# Reshaping an antibody against a putative phosphoheptose isomerase

Target, a bacterial putative phosphoheptose isomerase: MEKVFKNFTELYLKNLVSSFEPKIIEKIEILANDLNLSWKNGANVFICGNGGSAGNAMHIANDFHYGVGCKRDPQSNDIKNKPGIKIIALPSNPSIITCLANDIGYENIYSHQLKVLGNLNDILIVLSGSGNSKNVINAIVEAHKIGIKTYSITAFDGGKCKEISKENIHFEINDMQIAEDTQLILFHMCMQWLSNTNNQEIE

Starting antibody Fv: VH: QVQLVQSGAEVKKPGASVKVSCKASGYTFTFKFIQWVRQAPGQGLEWMGEIGPLLFPPEYTENFKDRVTMTRDTSTSTVYMELSSLRSEDTAVYYCAREKITSNYYLYFDVWGQGTLVTVSS VL: DIQMTQSPSSLSASVGDRVTITCGASENIDNYLNWYQQKPGKAPKLLIYGASNLYDGVPSRFSGSGSGTDFTLTISSLQPEDFATYYCQNTLELPYTFGQGTKVEIK

The two are predicted to dock like this:
């Protein structure tokens, strides 16, 4: 019994680590570069997902809003604080979500927010394990109408999101929890990388 | 197509070392975990160890832990198994194999290299 | 280490025979057991994983059963291409030990 649980946890970790193939690392670098450009240009970055991916979207928004610009000096306890990236988690206002779901349909809860807030050269990031939820597909379609660059972070077979987004980071994982882990890990990698790189560029 | 291609046969003297290569090609998991198994002439399969990414140190069976070293070169998608202090009983075919883990967490070896015969003779 | 013991070490059989091979584990491995087939001069091929799951592309005449410490590979109607050596393997924990093998020969 104890050995079966140990085996399960070891295989879970093997699956997680092995999902970060060199080709995935290259695509994460492309995303990090686009996030850096948005930071420098003051462009908006929209992020959305459903369920656990909606929670991840809000977590990531905090990381880039504040955390990426916040550096603690290990020698002095001083916090150097620079405004972060304009990242907006579309799942974050439940009043907007319930209004849009009730009045125009659940499939439109993210696309309508892009209609209101989005501008040419903004970025949309979609977090979707399956890649097939209508509300994130509709967000990608709307982003393209506006001229927003689209990313999808997918697992399983990648679904429709993999097909239609401008950039796709696809993890070959058939486990929803590992898929959601990879969403956080890749954005934490981006956050730490950008924080270190931009702090070195500060005069 | 997924392949593991091993280096060619080797003849060694007792006390020498041998280094067998295993190059992966044709899959998106080109560099995950590789298993090593040997088979002495007329004998069964003997698991030797496994090598994975940096976070996972190589694991060796007790019989080999003092004589085997597994390494990898990520730039060439190649793993290596080196066995030192060779003896005649190390004469065997050495296989590399790719592990696969299913969505319900079963592990098996789905793709095998062609095998590398190592002959240890004086 | 978990020891895997196969029985019999060899057997002779005719085409069309039902063949049964057993594998015993020295301790409970639940269903974390695989079966492989190996022909002379070739690498092993996976037949069964997780005690009873037929690997994709393997003929349905192969089946696996058992759990805990006692496992069985069955070939329902032996074919000419099935004359080979069969190995069970523990995958519950390292080392992923193999049984000593069972050779199936033509009678």
């Amino acid at each position: 019994m104890e050995k079966v649980f140990k085996n399960f946890t070891e295989l879970y970790l093997k699956n997680l680590v092995s999902s970060f193939e060199p080709k995935i690392i290259e695509k994460i670098e492309i995303l990090a570069n686009d996030l850096n450009l948005s930071w420098k240009n003051g462009a908006n970055v929209f992020i959305c997902g459903n369920g656990g991916s909606a929670g991840n979207a809000m977590h990531i928004a905090n990381d880039f809003h504040y955390g990426v610009g916040c550096k603690r000096d290990p020698q002095s306890n001083d916090i150097k604080n620079k405004p972060g990236i304009k990242i907006i988690a579309l799942p974050s206002n439940p009043s907007i979500i319930t209004c849009l779901a009730n009045d125009i349909g659940y499939e439109n809860i993210y696309s309508h927010q892009l209609k209101v807030l989005g501008n040419l050269n903004d970025i949309l990031i979609v977090l979707s394990g399956s890649g097939n939820s209508k509300n994130v597909i509709n967000a990608i379609v709307e982003a393209h109408k506006i001229g927003i660059k689209t990313y999808s972070i997918t697992a399983f077979d990648g679904g429709k999101c993999k097909e239609i987004s401008k950039e796709n980071i696809h993890f070959e994982i058939n486990d929803m929890q590992i898929a959601e882990d990879t969403q956080l890990i890749l954005f934490h990698m981006c956050m730490q990388w950008l924080s270190n790189t931009n702090n070195q560029e500060i005069e | 197509q997924v392949q593991l291609v091993q280096s060619g046969a080797e003849v060694k003297k007792p006390g020498a070392s041998v280094k067998v290569s295993c190059k992966a090609s044709g899959y998106t998991f080109t560099f995950k975990f590789i298993q090593w198994v040997r088979q002495a002439p007329g004998q069964g399969l003997e698991w030797m160890g496994e090598i994975g990414p940096l976070l996972f140190p190589p694991e060796y069976t007790e019989n080999f832990k003092d004589r085997v070293t597994m390494t990898r070169d990520t730039s060439t998608s190649t793993v290596y198994m080196e066995l030192s202090s060779l003896r005649s009983e190390d004469t065997a075919v050495y296989y590399c194999a790719r592990e696969k883990i299913t969505s319900n967490y079963y592990l098996y070896f789905d793709v095998w290299g062609q095998g590398t015969l190592v002959t240890v003779s004086s | 280490d978990i020891q895997m013991t196969q029985s019999p070490s060899s057997l002779s059989a005719s085409v069309g025979d039902r063949v049964t091979i057993t594998c015993g584990a020295s301790e409970n491995i639940d269903n974390y057991l695989n079966w492989y087939q190996q022909k002379p001069g070739k690498a092993p091929k996976l037949l069964i994983y997780g005690a009873s799951n037929l690997y994709d592309g393997v003929p349905s005449r192969f089946s696996g059963s058992g759990s805990g410490t006692d496992f069985t590979l069955t070939i329902s109607s032996l074919q000419p291409e099935d004359f080979a050596t069969y190995y069970c393997q523990n995958t519950l924990e390292l080392p992923y030990t193999f049984g000593q093998g069972t050779k199936v020969e033509i009678k």

The site runs along the target's helical stretch from K3 to S18, continues through F20, E21 and P22, and takes in loop residues E172 to D175. HC and LC mark the antibody's heavy and light chains, each numbered sequentially; unprefixed residues belong to the target. Every structure and binding outcome here is computed, not measured. Each round is compared with the reference, the best design so far.

## Round 1: HC Y105F, LC L92M

Problem: Is this variant predicted to be a poorer binder than the starting design?

Solution: Yes, far poorer. HC Y105 lies against F8, L11 and Y12 and hydrogen-bonds to D175, while LC L92 touches K3 and V4. The variant yields no reliable bound structure. Phenylalanine lacks the hydroxyl for that bond, a plausible cause, though either swap could be responsible.

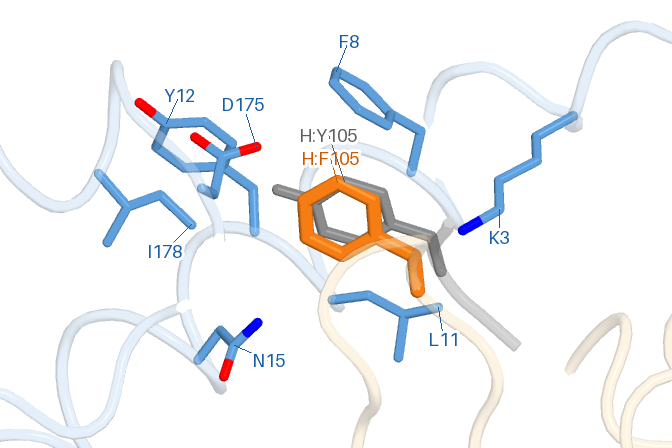
HC Y105F near target F8, L11, Y12 and D175, with the old side chain gray, the new one orange and target residues blue. Each close-up shows one of several predicted models, with close polar atoms joined by dashes; the text follows the consensus of the predictions, so the two can differ.

## Round 2: HC F56L

Problem: Following this swap, how does predicted binding compare with the reference?

Solution: It is better, and the variant becomes the reference. The phenylalanine in CDR-H2 spans L13, K14 and V17; leucine keeps only V17. A smaller hydrophobic side chain may fit this helix face more comfortably, despite touching less of it.

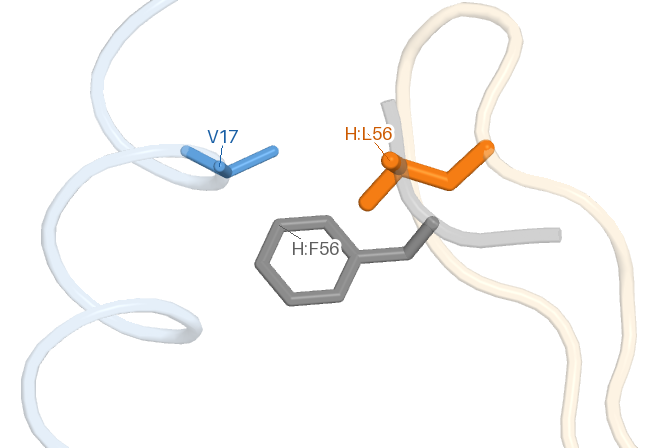
HC F56L beside V17, with the old binder laid onto the new pose.

## Round 3: LC T91S, LC E93D

Problem: What is the predicted effect of these swaps on binding?

Solution: Strongly negative. In CDR-L3, LC T91 grazes N7 and LC E93 forms a salt bridge with K3. The variant cannot be placed confidently. Aspartate keeps the charge but may lack the reach, although serine's missing methyl could matter too.

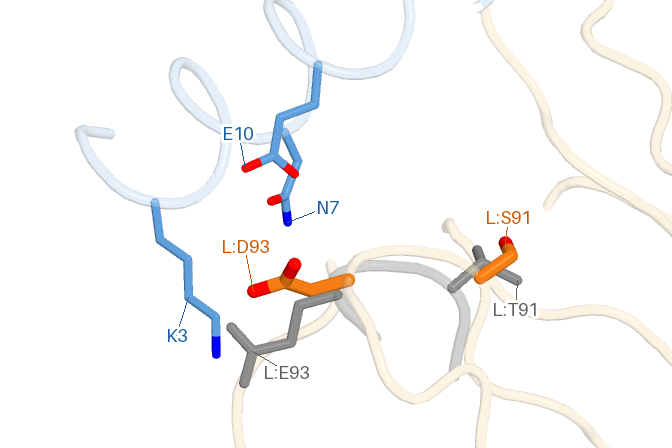
LC E93D and LC T91S near K3, N7 and E10.

## Round 4: HC P53S, HC L54P

Problem: What do these swaps do to the modelled strength of the complex?

Solution: They strengthen it, and both are kept. HC S53 retains the proline's contact with S18 but not V17, which HC L55 now meets. HC P54 gives up leucine's faint touch on V17 and F20. HC E99 and HC I101 also lose some packing, so contacts alone don't explain the gain; moving the proline may reshape CDR-H2 favorably.

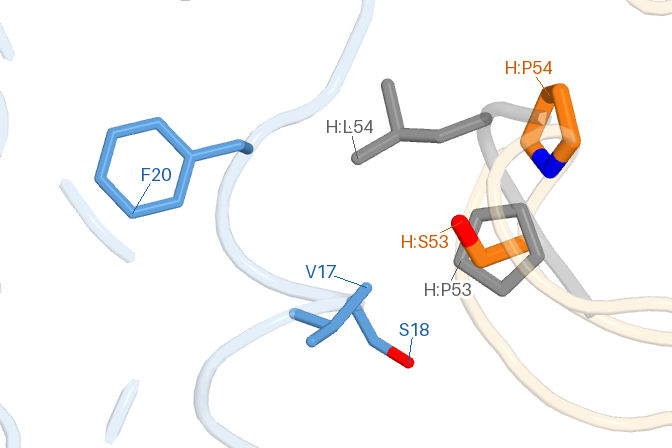
HC P53S and HC L54P near V17, S18 and F20.

## Round 5: HC F33D, LC T91H

Problem: What is the expected binding outcome of these swaps?

Solution: Probably much diminished binding, with no dependable pose. HC F33 rests against K14, and aspartate, though opposite in charge to lysine, cannot replace the ring's nonpolar surface. Histidine at LC 91 might also crowd N7.

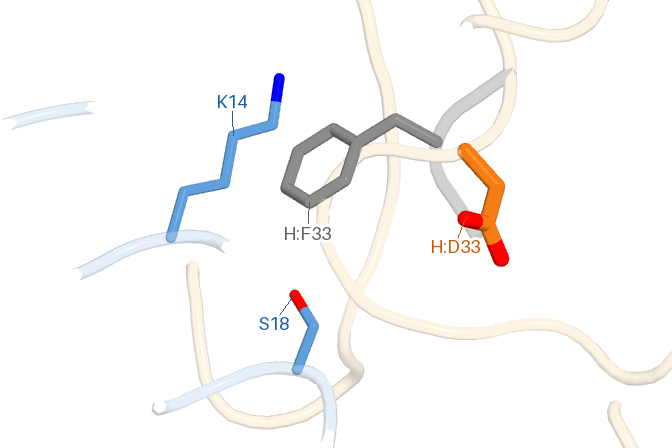
HC F33D near K14 and S18, with the variant laid onto the earlier design's pose.

## Round 6: HC F31T, LC Y55E

Problem: Is this variant predicted to be a poorer binder than the reference?

Solution: No, a better one, and both swaps carry forward. HC F31 covers S18, F20, E21 and P22; threonine instead sits against E21 and E172. A small polar group may suit these acidic neighbors. LC 55 has no lasting target contact either way, but could contribute indirectly.

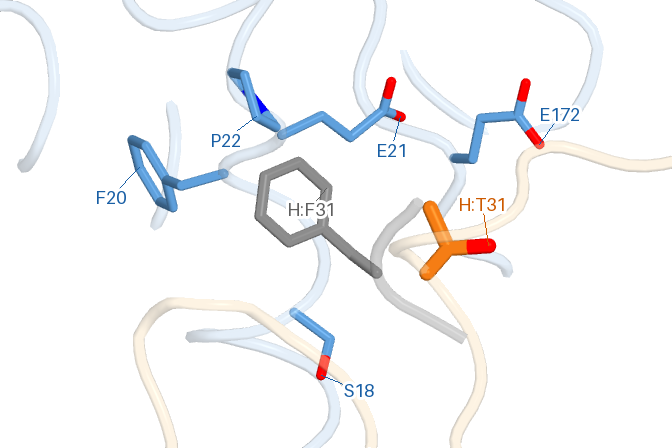
HC F31T among S18, F20, E21, P22 and E172.

## Round 7: LC D30R

Problem: Following this swap, how does modelled binding compare with the reference?

Solution: It is worse. Both side chains touch V4 from CDR-L1, so the contacts offer no explanation. With K3 next door, this end of the helix may prefer a negatively charged partner.

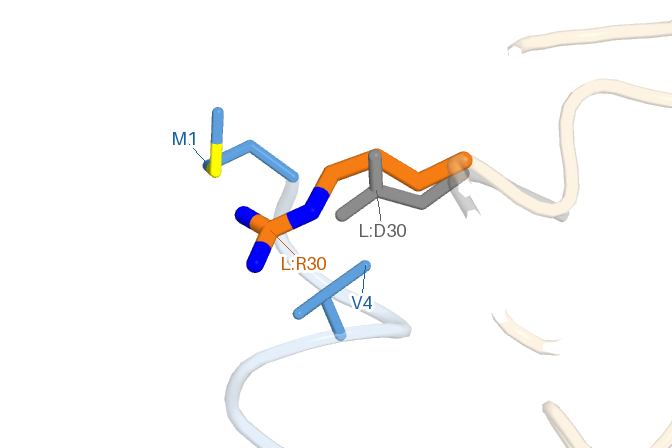
LC D30R near M1 and V4.

## Round 8: HC T31I, HC L56F, LC E55Y

Problem: What is the predicted effect on binding?

Solution: Negative. HC I31 loses threonine's contacts with E21 and E172, and HC T28 lets go of E172, despite new hydrogen bonds from HC T30 to E21 and HC K32 to the E172 backbone. HC 56 touches K14 and V17 with either side chain, and LC 55 stays out of contact. The result agrees with rounds 2 and 6 without singling out a swap.

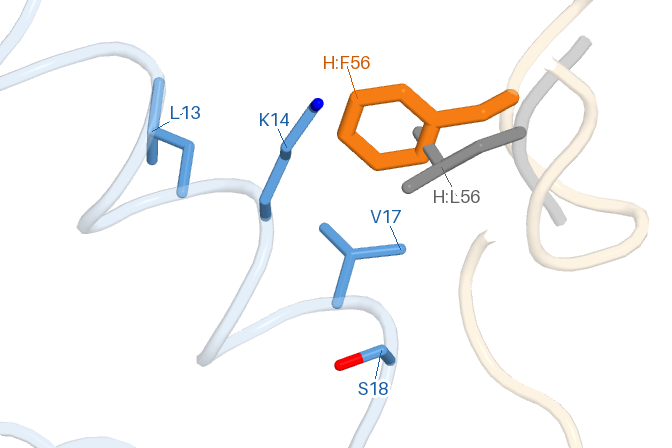
HC L56F near L13, K14, V17 and S18.

## Round 9: HC E50G, LC N31K

Problem: What do these swaps do to the computed strength of the complex?

Solution: Nothing notable, so the reference stands. Glycine removes the HC E50 salt bridge to K14, while LC 31 makes no stable contact before or after. HC T28 leaves E172, but HC T30 gains E21 and HC T31 hydrogen-bonds to the S18 backbone. The lost bridge seems dispensable, or compensated.

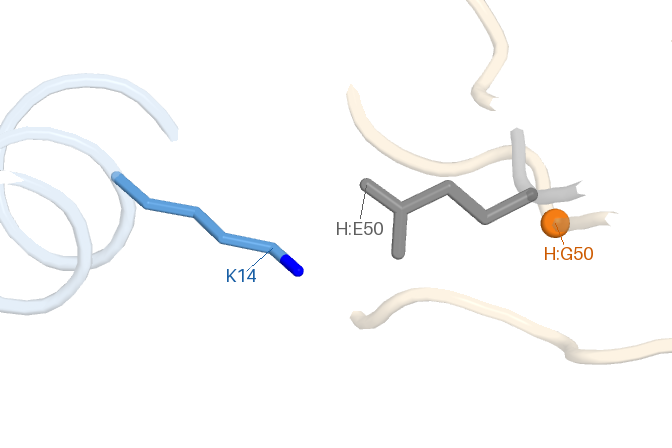
HC E50G beside K14.

## Round 10: HC T28N, LC L92Q

Problem: What binding outcome is expected from these swaps?

Solution: Probably greatly diminished binding. HC N28 keeps the hydrogen bond to E172 and adds one to E21. LC Q92 trades leucine's packing against K3, V4 and N7 for a backbone hydrogen bond to N7, and LC E93 loses its K3 salt bridge. The added polar contacts apparently cannot repay the loosened grip on the helix's start.

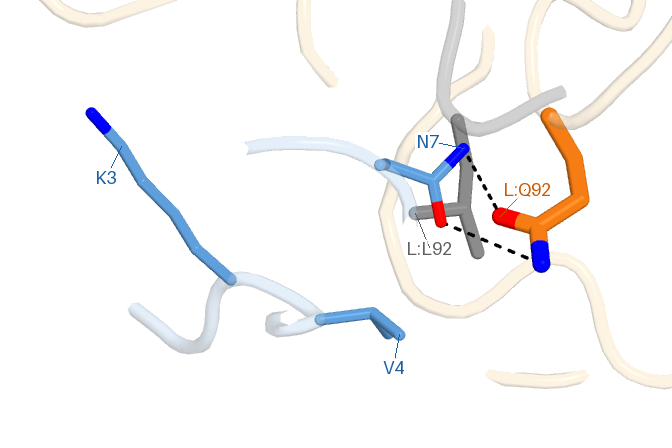
LC L92Q near K3, V4 and N7.

## Round 11: HC S53Y, LC Y32R

Problem: Is this variant modelled as a poorer binder than the reference?

Solution: Yes, much poorer, and its placement is uncertain. HC S53 sits against S18, where tyrosine may be too bulky. LC Y32 covers V4, and arginine would put a charge by that hydrophobic side chain, close to K3.

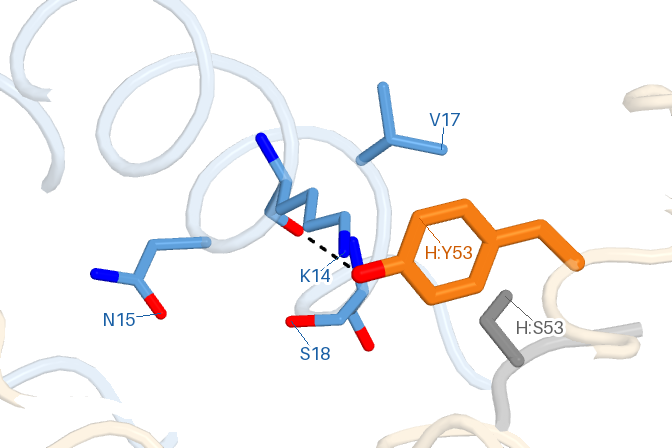
HC S53Y near K14, N15, V17 and S18.

## Round 12: HC E50G, HC Y108L, LC Y32L

Problem: Following these swaps, how does predicted binding compare with the reference?

Solution: It is better, and this becomes the reference. LC L32 meets N7 where tyrosine met V4. The backbones of LC T91 and LC L92 now hydrogen-bond to N7, perhaps because leucine leaves more room. HC E59 takes over the K14 salt bridge from HC E50, while HC 108 remains off the interface. The credit belongs to the combination.

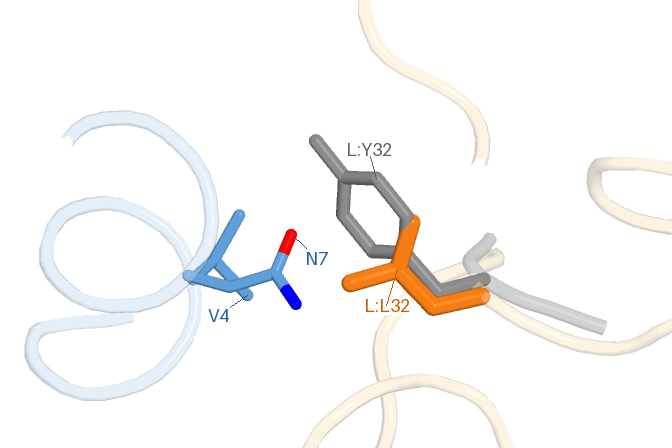
LC Y32L near V4 and N7.

## Round 13: HC T28I, HC L56W

Problem: What is the computed effect of these swaps on binding?

Solution: Sharply negative, with no trustworthy complex. Isoleucine cannot supply the side-chain hydrogen bond that HC T28 offers E172. Tryptophan may overfill the space by K14 and V17, consistent with leucine outperforming phenylalanine there.

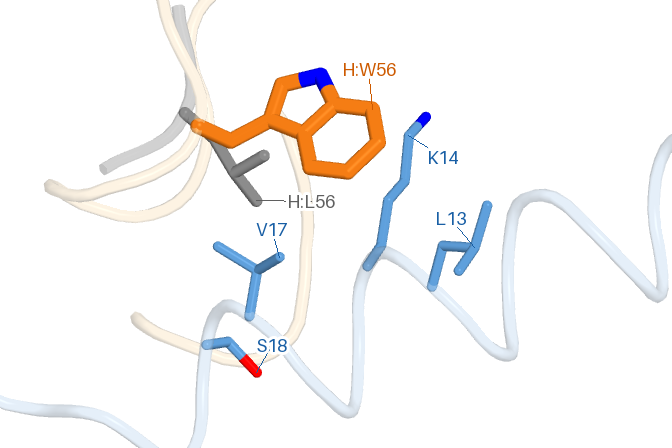
HC L56W near L13, K14, V17 and S18.

## Round 14: HC T30L, HC S53N, LC D30I

Problem: What do these swaps do to the predicted strength of the complex?

Solution: They weaken it. The three positions keep their respective partners, P22, S18 and V4, and HC N53 even adds a hydrogen bond to the S18 backbone. However, LC L92 slips off V4. As in round 7, removing the LC D30 charge may contribute.

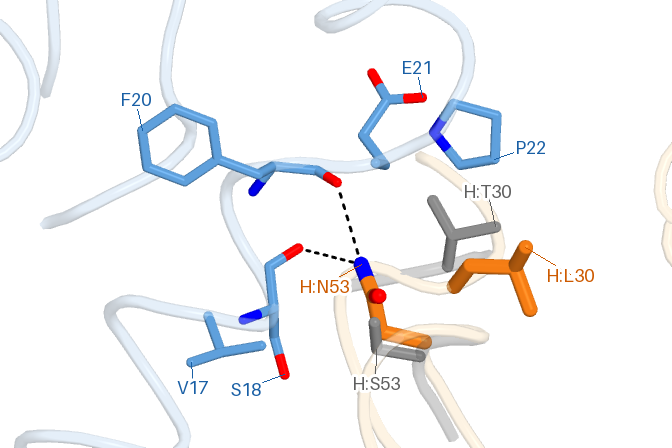
HC S53N and HC T30L near S18, E21 and P22.

## Round 15: HC T28R, HC S53E, HC I101Q

Problem: What is the expected binding outcome here?

Solution: Probably far weaker binding; no convincing pose emerges. Arginine may be too long for the HC T28 spot by E21 and E172, and glutamate too large beside S18. Glutamine makes HC 101 polar where isoleucine lies against L11, K14 and N15. Any of these could be the cause.

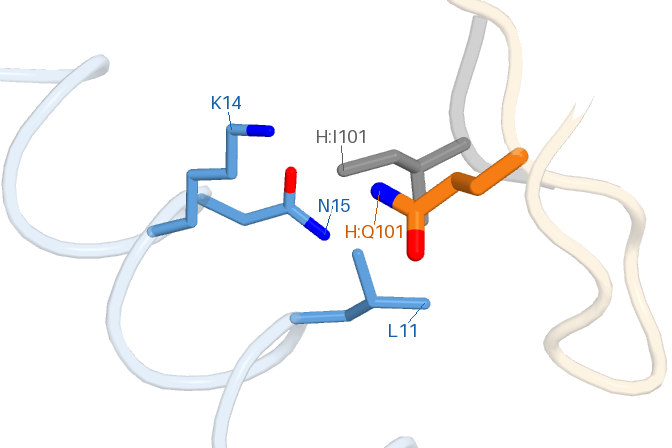
HC I101Q near L11, K14 and N15.

## What the target wants

The best design comes from round 12, with a confidently modelled interface and far better predicted binding than the start. It carries HC F31T, E50G, P53S, L54P, F56L and Y108L, plus LC Y32L and Y55E.

Final sequence: VH: QVQLVQSGAEVKKPGASVKVSCKASGYTFTTKFIQWVRQAPGQGLEWMGGIGSPLLPPEYTENFKDRVTMTRDTSTSTVYMELSSLRSEDTAVYYCAREKITSNYYLLFDVWGQGTLVTVSS VL: DIQMTQSPSSLSASVGDRVTITCGASENIDNLLNWYQQKPGKAPKLLIYGASNLEDGVPSRFSGSGSGTDFTLTISSLQPEDFATYYCQNTLELPYTFGQGTKVEIK

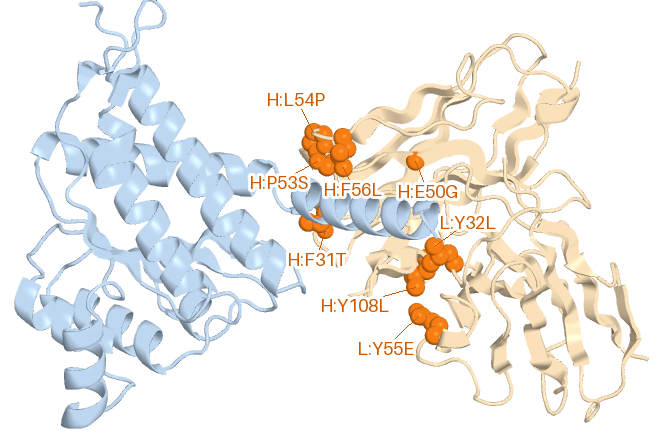
The final complex, with the target pale blue, the binder pale orange and side chains that differ from the start as orange spheres.

The predictions favor hydrophobic cover along the helix: HC I101, Y105 and L107 around L11, HC F33 on K14, and leucines at HC 55 and 56 on V17. HC Y105 also hydrogen-bonds to D175. Acidic side chains answer the lysines, with HC E59 and E99 at K14 and LC E27 and E93 at K3. Near V4 and N7, the models favor aspartate at LC 30, leucines at LC 32 and 92, and CDR-L3 backbone hydrogen bonds. Small polar residues suit the other end: threonines at HC 28 and 31 by E21 and E172, and serine at HC 53 by S18.

The models disfavor aromatic bulk at HC 56 and positive charge at LC 30. With less certainty, since these swaps come in groups, they also argue against enlarging HC 53, shortening LC E93, removing the HC Y105 hydroxyl, or trading hydrophobic contacts for polar ones.